# Fitting a nanobody to general stress protein 26

How does a binder cover a greasy patch while satisfying the polar groups around it? That is the problem posed by this site on general stress protein 26 from Alphaproteobacteria. The target's strands present Val25, Met27 and Pro40, with aspartate, arginine, histidine and asparagine side chains nearby. All structures here are modelled, and every effect on binding is a prediction drawn from them.

The target sequence is: MTLYGNLSQEEAVDKVWELVDAIGVCMLVTWDGERQRSRPVAARPNRERHAIYFLTDEASAKKDQIHRFPLVSLNFADHHGNNYLAVSGRADVSDDRVMIREIFSVNDRAWWASPEDPAIRLITFQPEEAEIWGGLGRLRAVVALLRAAISGANPRLGDSRKVSGL

The starting nanobody is: QVQLQESGGGLVQPGGSLRLSCAASGSISSIILMGWYRQPPGKQREWVATIFSVGLTWYADSVKGRFAISRDNAKNTVYLQMNDLKPEDTAVYYCNAWMKNAQSWGQGTQVTVSS

The two are predicted to dock like this:
């Protein structure tokens, strides 16, 4: 089933969230209706809320792309080359000022002077599936990241696992 | 802290080539990725290319096949080889580096493509 060592499903889910937090930056891939578009973004994970947050600008093309085509992907690689992670899921764009203030950090001052800038928008990404590669890319796992499976509030939702071959 | 210094910009004719350099100093072991952005006249800054510290490269669609990003670890320097340059490549080119909780930017180098 999994090619990422001896990780259980629960351990693989833990590893996904750990890698997102530890690496902290990724390529966000969106669809514009004609081509896939990529750019680096800073990832702000919140596992309790089953979300990864990003900040963007109201005028940004990725806002329109996400509105039209919410299925997106995130691509991470750690700086030592030991782990690679691809996460797929759905994104939404909002002007949630409470969350924008909560996640705004000194890094964002390269783009906006304060969290109160009305041009700032929040991207909320909800992960659905991930693939982890370790050890020269020969070891990988496909991980289902369903919200209900993590919350435990509604046991009717099933666990979804998919395995890709090498 | 990471400091970045660009060089290599200039005036070039359409179809020509330039190589930009970005030398990094300071806490360079913390860098996850480096890359290039550009700001064309009267437009917003746009992403061009990225190289992860592990060597993976990513390109904006508009420059794929014409531009190549690379790094020389011994010199802590990232390069942008720009071939088959077009007038729309005219911009100030900025190097940047991303760390988990910080970004660093160079001061920019002008590239002008005109006959």
């Amino acid at each position: 089933m999994t090619l990422y060592g001896n990780l259980s499903q629960e351990e693989a889910v833990d590893k996904v969230w750990e890698l997102v937090d530890a690496i902290g930056v990724c390529m966000l891939v969106t669809w514009d209706g004609e081509r896939q578009r990529s750019r680096p973004v800073a990832a702000r994970p919140n596992r309790e809320r089953h979300a990864i947050y990003f900040l963007t600008d109201e005028a940004s093309a990725k806002k329109d792309q996400i509105h039209r085509f919410p299925l997106v992907s995130l691509n991470f690689a750690d700086h030592h080359g030991n782990n690679y992670l691809a996460v797929s899921g759905r994104a939404d764009v909002s002007d949630d000022r409470v969350m924008i203030r909560e996640i705004f950090s000194v890094n964002d001052r390269a783009w906006w002077a304060s969290p109160e800038d009305p041009a700032i928008r929040l991207i909320t990404f909800q992960p659905e599936e991930a693939e982890i590669w370790g050890g020269l890319g020969r070891l990988r796992a496909v991980v289902a990241l369903l919200r209900a499976a993590i919350s435990g509030a509604n046991p009717r939702l099933g666990d979804s696992r998919k395995v890709s071959g090498l | 802290q990471v400091q970045l210094q660009e060089s290599g910009g200039g005036l070039v004719q359409p179809g020509g080539s330039l190589r930009l350099s970005c030398a990094a100093s300071g806490s360079i072991s913390s860098i996850i990725l480096m890359g290039w952005y550009r700001q064309p006249p009267g437009k917003q800054r746009e992403w061009v290319a990225t190289i992860f510290s592990v060597g993976l490269t990513w390109y904006a669609d508009s420059v794929k096949g014409r531009f190549a990003i690379s790094r020389d670890n011994a010199k802590n320097t990232v390069y942008l080889q720009m071939n088959d340059l077009k007038p729309e490549d005219t911009a100030v080119y900025y190097c940047n580096a991303w760390m988990k909780n910080a970004q660093s930017w160079g001061q920019g180098t002008q590239v002008t493509v005109s006959s």

Residues are numbered sequentially along each chain, without an antibody numbering scheme. Each trial makes one or more swaps in the parent sequence, the best binder so far.

## CDR2 and the target's strands

Does changing threonine 50 to leucine weaken binding? Yes, the prediction is much weaker binding. The binder's Thr50 rests against the target's Met27, as do its neighbours Trp47, Phe52 and Trp58. Leucine might seem a natural partner for methionine, but the variant has no reliable pose. This crowded spot may lack room for it.

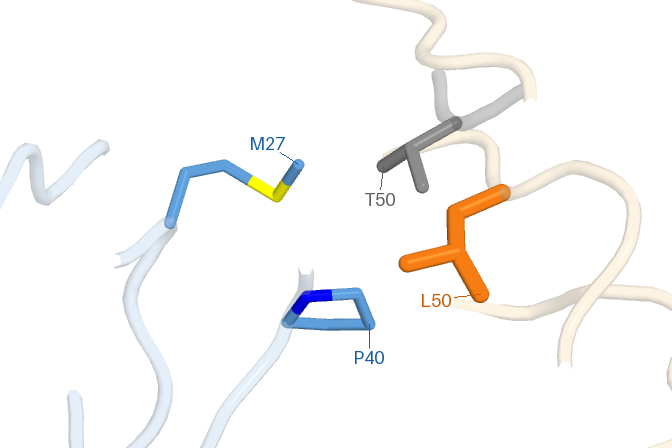
Threonine 50 to leucine beside the target's Met27 and Pro40, with the old side chain gray, the new one orange and target residues blue. Only one of the repeated predictions is pictured each time, with dashes for its possible hydrogen bonds; the text counts only contacts that most of the models share.

Would you expect serine 53 to tyrosine to destabilise the complex? Yes, it is likely to be greatly destabilised. Ser53 only grazes the target's His79, and with tyrosine the binder finds no convincing placement. A large ring probably overfills this edge of the interface.

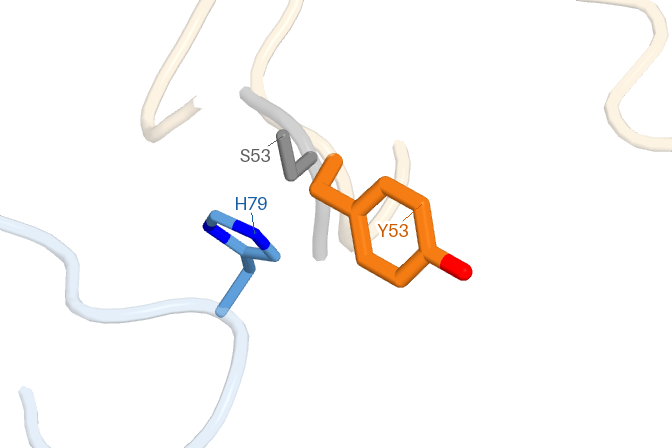
Serine 53 to tyrosine, next to the target's His79.

Are threonine 50 to proline, tryptophan 58 to glutamine and methionine 99 to leucine together enhancing, neutral or detrimental? Strongly detrimental to predicted affinity, with no dependable pose. In the parent, Trp58 spans the target's Met27, Val29, Ser38 and Asn75, Thr50 meets Met27, and Met99 hardly reaches Val25. Glutamine gives up a broad ring and proline removes a backbone hydrogen-bond donor, but we cannot apportion the blame.

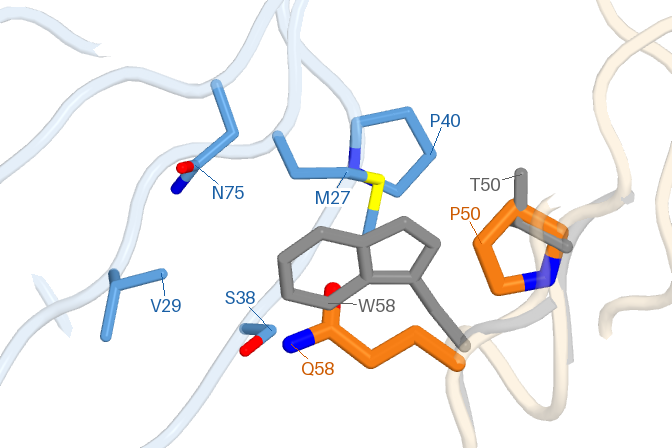
Tryptophan 58 to glutamine and threonine 50 to proline, overlaid on the parent's pose near the target's Met27, Val29, Ser38 and Asn75.

Is binding tighter or looser after serine 53 to threonine, valine 54 to alanine and tryptophan 58 to phenylalanine? Neither, really, in the model. Thr53 now packs against the target's His79, while Ala54 keeps Tyr84 and lets go of Gly81. Phe58 retains only Met27 from tryptophan's wide footprint. Elsewhere, the binder's Lys100 gains packing, and its Leu33 and Asp61 lose some. Gains and losses may cancel, and the parent sequence stays.

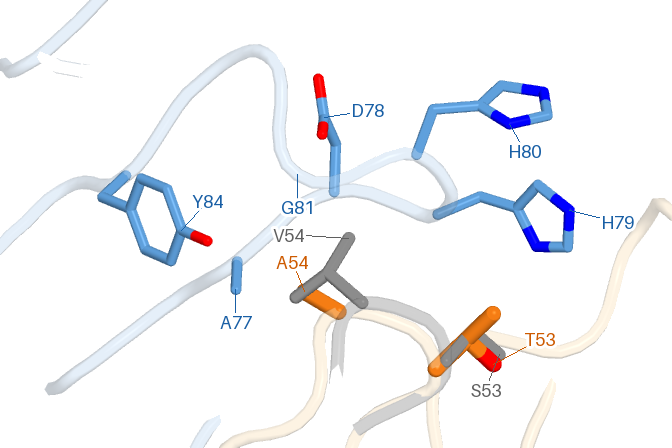
Valine 54 to alanine and serine 53 to threonine, near the target's His79, Gly81 and Tyr84.

## CDR3 and the polar rim

What does asparagine 101 to alanine do to the interaction? It is predicted to loosen it severely, leaving the pose uncertain. Asn101 hydrogen-bonds to the target's Asn107 through its own backbone, which alanine could also do. The contacts therefore do not explain the loss; perhaps the asparagine side chain helps shape the loop.

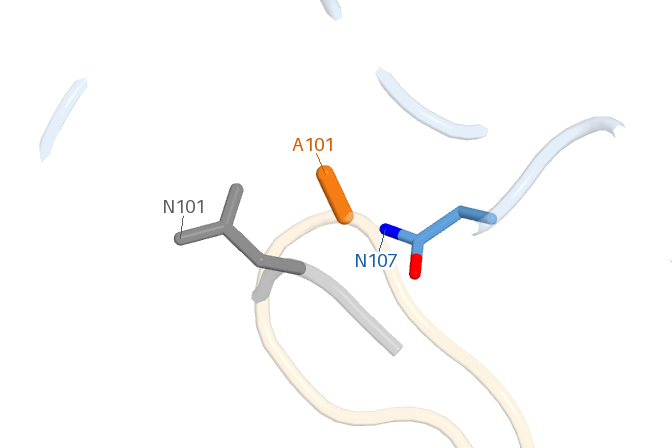
Asparagine 101 to alanine, overlaid on the parent's pose beside the target's Asn107.

True or false: asparagine 101 to tyrosine would boost affinity? False; predicted affinity goes down, though less than with alanine. The backbone bond to the target's Asn107 survives, but the ring adds no steady contact, and the binder's Asp61 loses its packing on the target's Arg35. Keeping that backbone bond is apparently not enough.

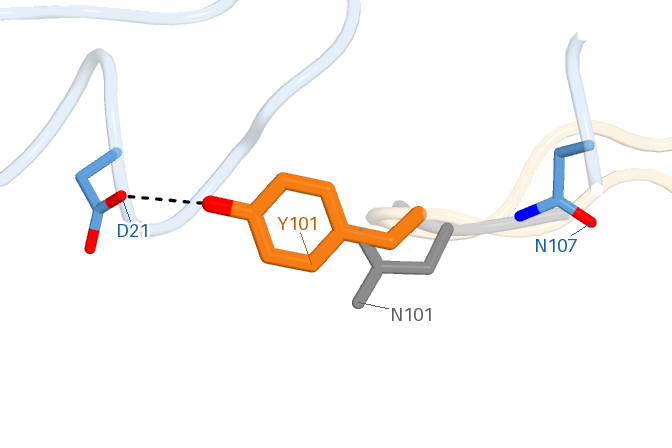
Asparagine 101 to tyrosine, with the target's Asp21 and Asn107.

Does lysine 100 to tyrosine weaken binding? Yes, greatly, according to the model, which cannot place the variant with confidence. Lys100 forms a salt bridge with the target's Asp21 and hydrogen-bonds to that residue's backbone. Tyrosine has neither the charge nor the flexibility, so the loop probably loses an anchor.

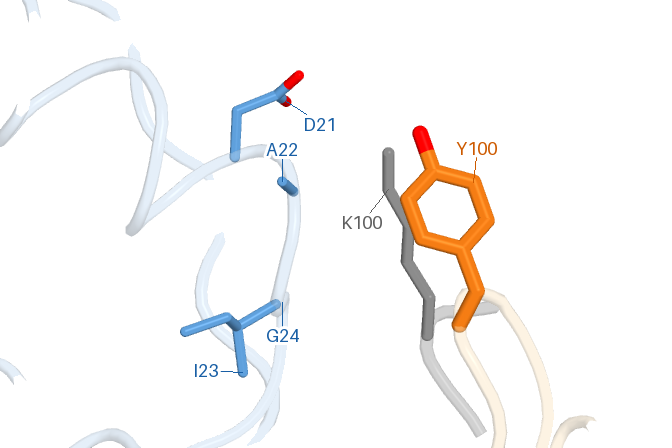
Lysine 100 to tyrosine, overlaid on the parent's pose near the target's Asp21 and Ala22.

## The edges at His79 and Asn107

Would you expect isoleucine 31 to valine, isoleucine 32 to leucine and asparagine 101 to aspartate to destabilise the complex? Yes, the modelled complex is far less stable and has no settled pose. In the parent, Ile31 brushes the target's His79, Ile32 packs on Val25 and His79, and Asn101 bonds to Asn107. The isoleucine swaps look mild, but position 101 has already proved sensitive and could account for the loss alone.

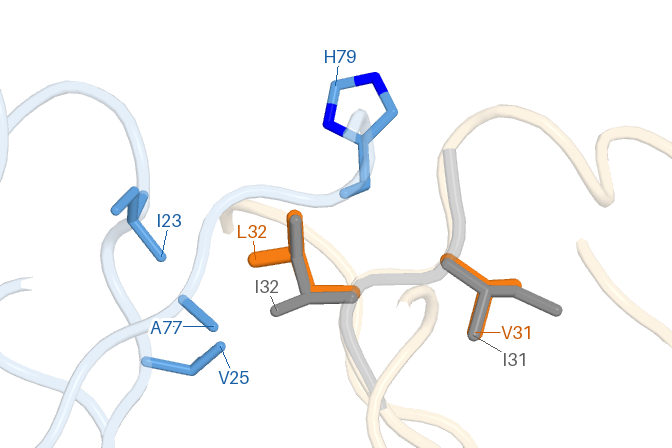
Isoleucine 32 to leucine and isoleucine 31 to valine, overlaid on the parent's pose by the target's Val25 and His79.

How would you classify isoleucine 31 to methionine with alanine 102 to asparagine: enhancing, neutral or detrimental? Highly detrimental, by prediction, and no trustworthy pose emerges. Ile31 has little contact to lose, whereas the backbone of Ala102 bonds to the target's Asn107. A larger side chain might disturb that close approach, although neither swap is tested alone.

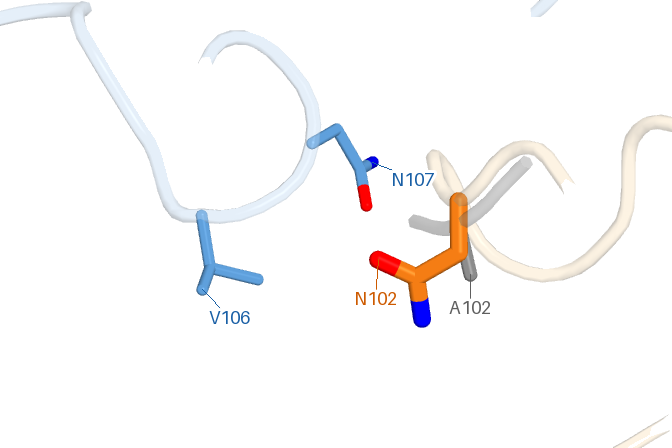
Alanine 102 to asparagine, overlaid on the parent's pose near the target's Val106 and Asn107.

Do serine 29 to aspartate, serine 53 to threonine and glutamine 103 to methionine make binding tighter or looser? Tighter, the model says. All three positions previously only skimmed the target. Now the backbone of Asp29 bonds to the target's His79, Thr53 packs on that histidine, and the backbone of Met103 bonds to the target's Asn107. Firmer contact at both edges plausibly explains the gain, though no single swap can claim it. All three enter the parent sequence.

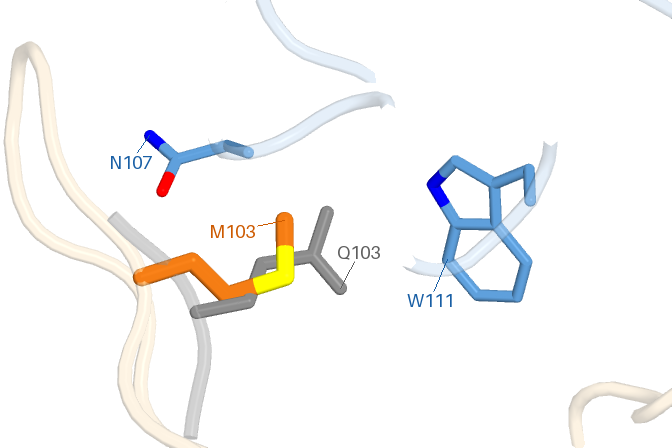
Glutamine 103 to methionine, beside the target's Asn107 and Trp111.

## Around the target's Tyr84

What do isoleucine 32 to leucine, valine 54 to alanine and leucine 56 to phenylalanine do to the interaction? They are expected to loosen it drastically, and the pose becomes unreliable. In the parent, Val54 and Leu56 both lean on the target's Tyr84, while Ile32 meets Val25 and His79. Phenylalanine may crowd the tyrosine, or leucine's different branching may fit poorly at 32. This trial cannot separate the three swaps.

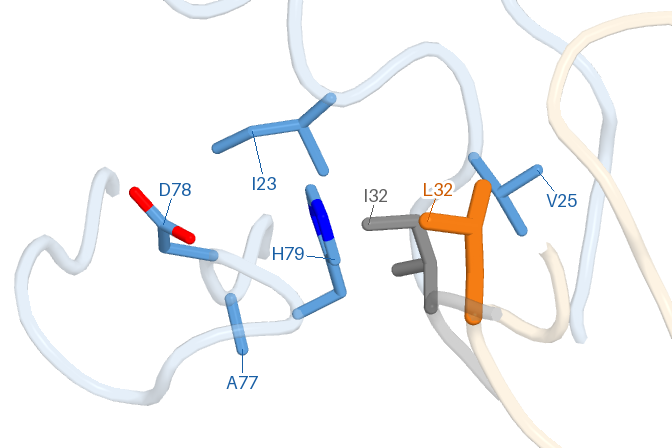
Isoleucine 32 to leucine, near the target's Val25, Ala77 and His79.

True or false: valine 54 to alanine on its own would raise affinity? True; computed affinity goes up. Alanine still reaches the target's Tyr84, and the binder's Phe52 gains contact with the target's Phe76. Trimming the side chain may let CDR2 settle more snugly. Ala54 is carried forward, and suspicion for the previous result shifts toward the swaps at 32 and 56.

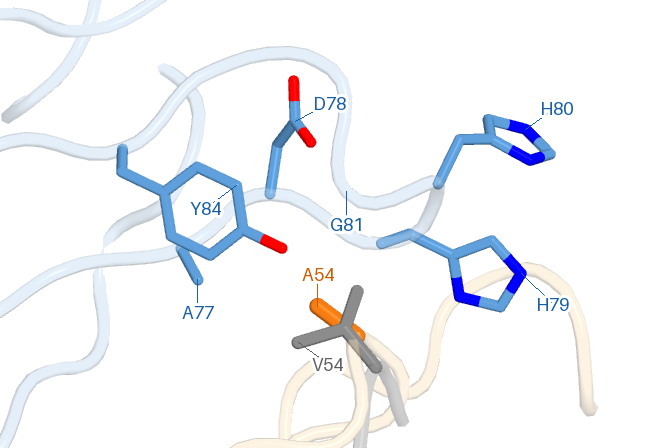
Valine 54 to alanine, with the target's Ala77, His79 and Tyr84.

## Between the target's Asp21 and Pro40

Does lysine 100 to asparagine with asparagine 101 to histidine weaken binding? Yes, by a wide predicted margin. Asn100 bonds to the backbone of the target's Ala22, while His101 packs on Asp21, bonds to its backbone and keeps the link to Asn107. Met103 also gains packing on that asparagine. Yet the salt bridge is gone, and the binder's Asp29, Ile31 and Ile32 lose contacts with the target's His79. The new hydrogen bonds seem unable to repay those losses.

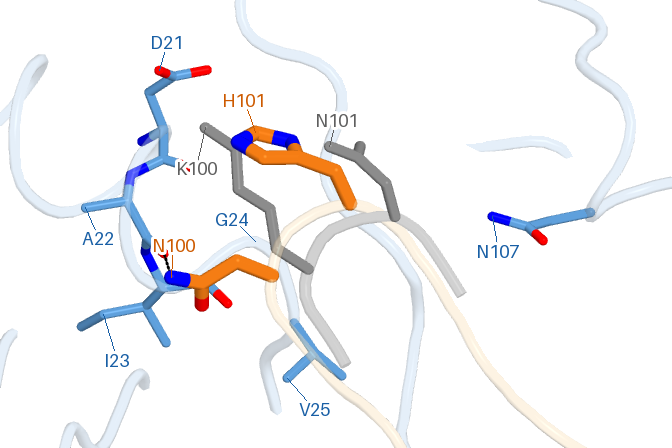
Lysine 100 to asparagine and asparagine 101 to histidine, near the target's Asp21, Ala22 and Asn107.

Would you expect leucine 33 to methionine with methionine 34 to threonine to destabilise the complex? No, it is likely stabilised. Met33 keeps leucine's contacts with the target's Val25 and Pro40 and adds Cys26, while the binder's Lys100 now packs on the target's Ala22. A longer, unbranched chain plausibly follows this nonpolar surface better. Position 34 makes no steady target contact before or after, but it could act indirectly. Both swaps are kept.

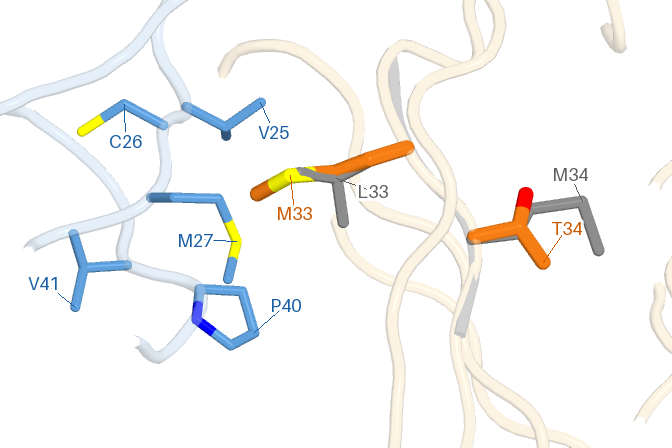
Leucine 33 to methionine and methionine 34 to threonine, near the target's Val25, Cys26 and Pro40.

Is methionine 33 to tyrosine enhancing, neutral or detrimental? Sharply detrimental to modelled affinity, with no credible pose. Leucine and methionine both fit against the target's Val25 and Pro40. A rigid ring tipped with a hydroxyl is probably too bulky or too polar for the same space.

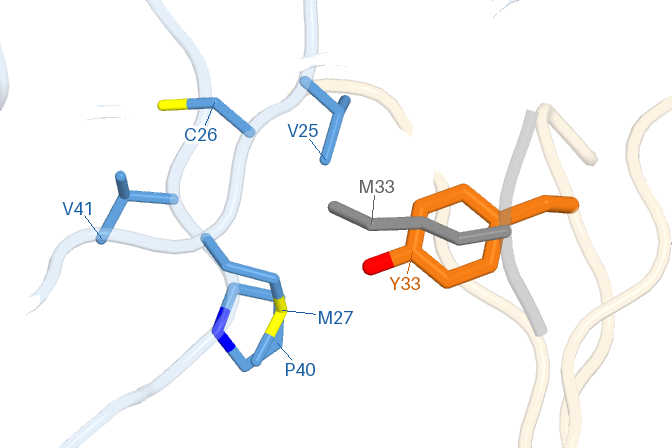
Methionine 33 to tyrosine, among the target's Val25, Cys26 and Pro40.

## CDR2, CDR1 and the nonpolar centre

Is binding tighter or looser after leucine 56 to proline? It is predicted to be tighter. Proline keeps the contact with the target's Tyr84. The binder's Ala54 now also packs on the target's Ala77 and His79, and Asp29 on His80, although Ile31 and Ile32 lose their hold on His79. Proline restricts the backbone and may steady CDR2 in a shape that fits. It joins the parent sequence.

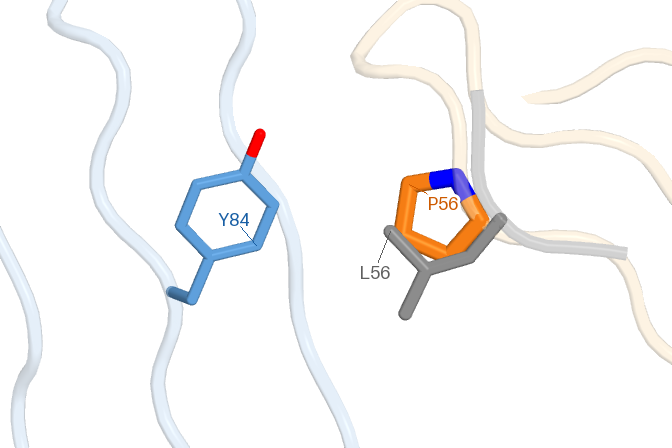
Leucine 56 to proline, against the target's Tyr84.

What happens to the interaction with phenylalanine 52 to leucine, tyrosine 59 to glycine and asparagine 101 to leucine? It loosens greatly in the prediction, and the placement is uncertain. The parent's Phe52 covers the target's Met27, Phe76 and Ala77, whereas Tyr59 only brushes Ser38, and Asn101 by now scarcely meets Asn107. Losing a central ring, loosening the backbone with glycine and altering sensitive position 101 could each contribute.

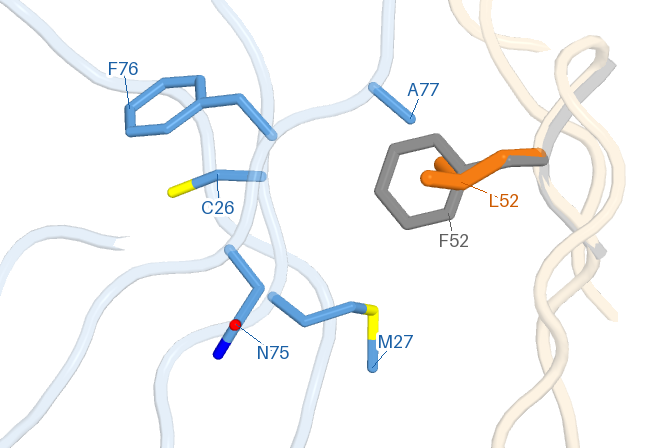
Phenylalanine 52 to leucine, overlaid on the parent's pose near the target's Met27, Phe76 and Ala77.

True or false: with Pro56 in place, methionine 33 to tyrosine would boost affinity? False; predicted affinity again falls steeply, without a dependable pose. Met33 still lies on the target's Val25, Cys26 and Pro40 in this parent, and the change in CDR2 appears to have made no room for a ring.

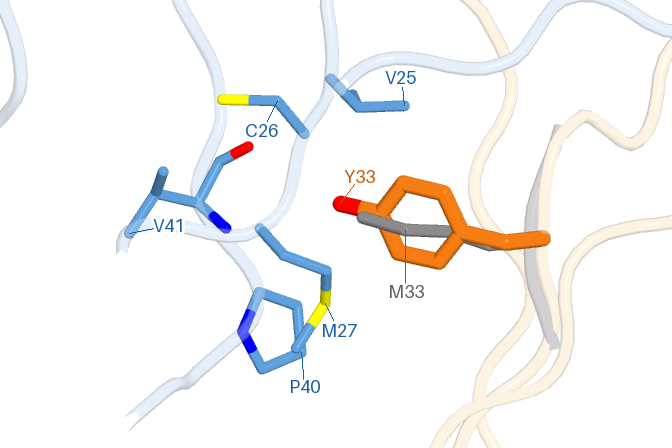
Methionine 33 to tyrosine, overlaid on the parent's pose by the target's Val25, Cys26 and Pro40.

## What the target asks of a binder

The best design carries Asp29, Met33, Thr34, Thr53, Ala54, Pro56 and Met103. It is predicted to bind far better than the starting nanobody, with a confidently modelled interface.

Its sequence is: QVQLQESGGGLVQPGGSLRLSCAASGSIDSIIMTGWYRQPPGKQREWVATIFTAGPTWYADSVKGRFAISRDNAKNTVYLQMNDLKPEDTAVYYCNAWMKNAMSWGQGTQVTVSS

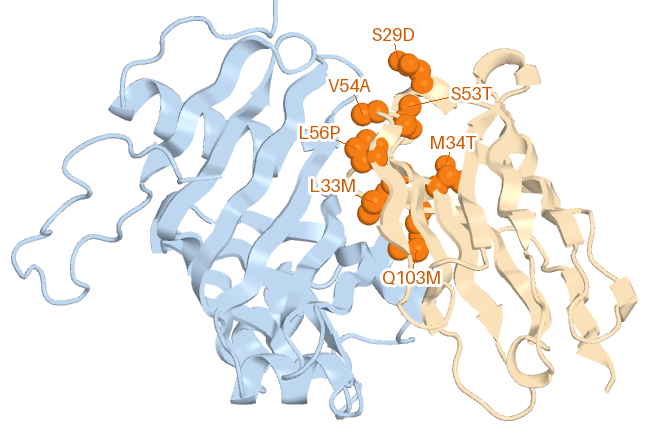
The final complex, with the target pale blue, the binder pale orange and the side chains that differ from the start as orange spheres.

At the centre, the predictions favor broad nonpolar coverage. The binder's Trp47, Phe52 and Trp58 surround the target's Met27 along with compact Thr50. Ile32, flexible Met33 and Trp98 cover the target's Val25, with the latter two reaching Pro40. Framework Tyr37 and Trp105 join Trp98 and Met103 against the target's Trp111.

At the rim, they favor complementary charge, with the binder's Lys100 paired to the target's Asp21 and its Asp61 to Arg35 and Arg37. The backbones of Ala102 and Met103 bond to the target's Asn107, and Asp29 bonds to His79 and His80. Near the target's His79 and Tyr84, compact residues do well: threonine at 53, alanine at 54 and proline at 56.

The predictions argue against tyrosine at 33 or 53, leucine at 50, and giving up Lys100. They also favor keeping Asn101, since every variant that replaces it fares worse, however little of the target it touches.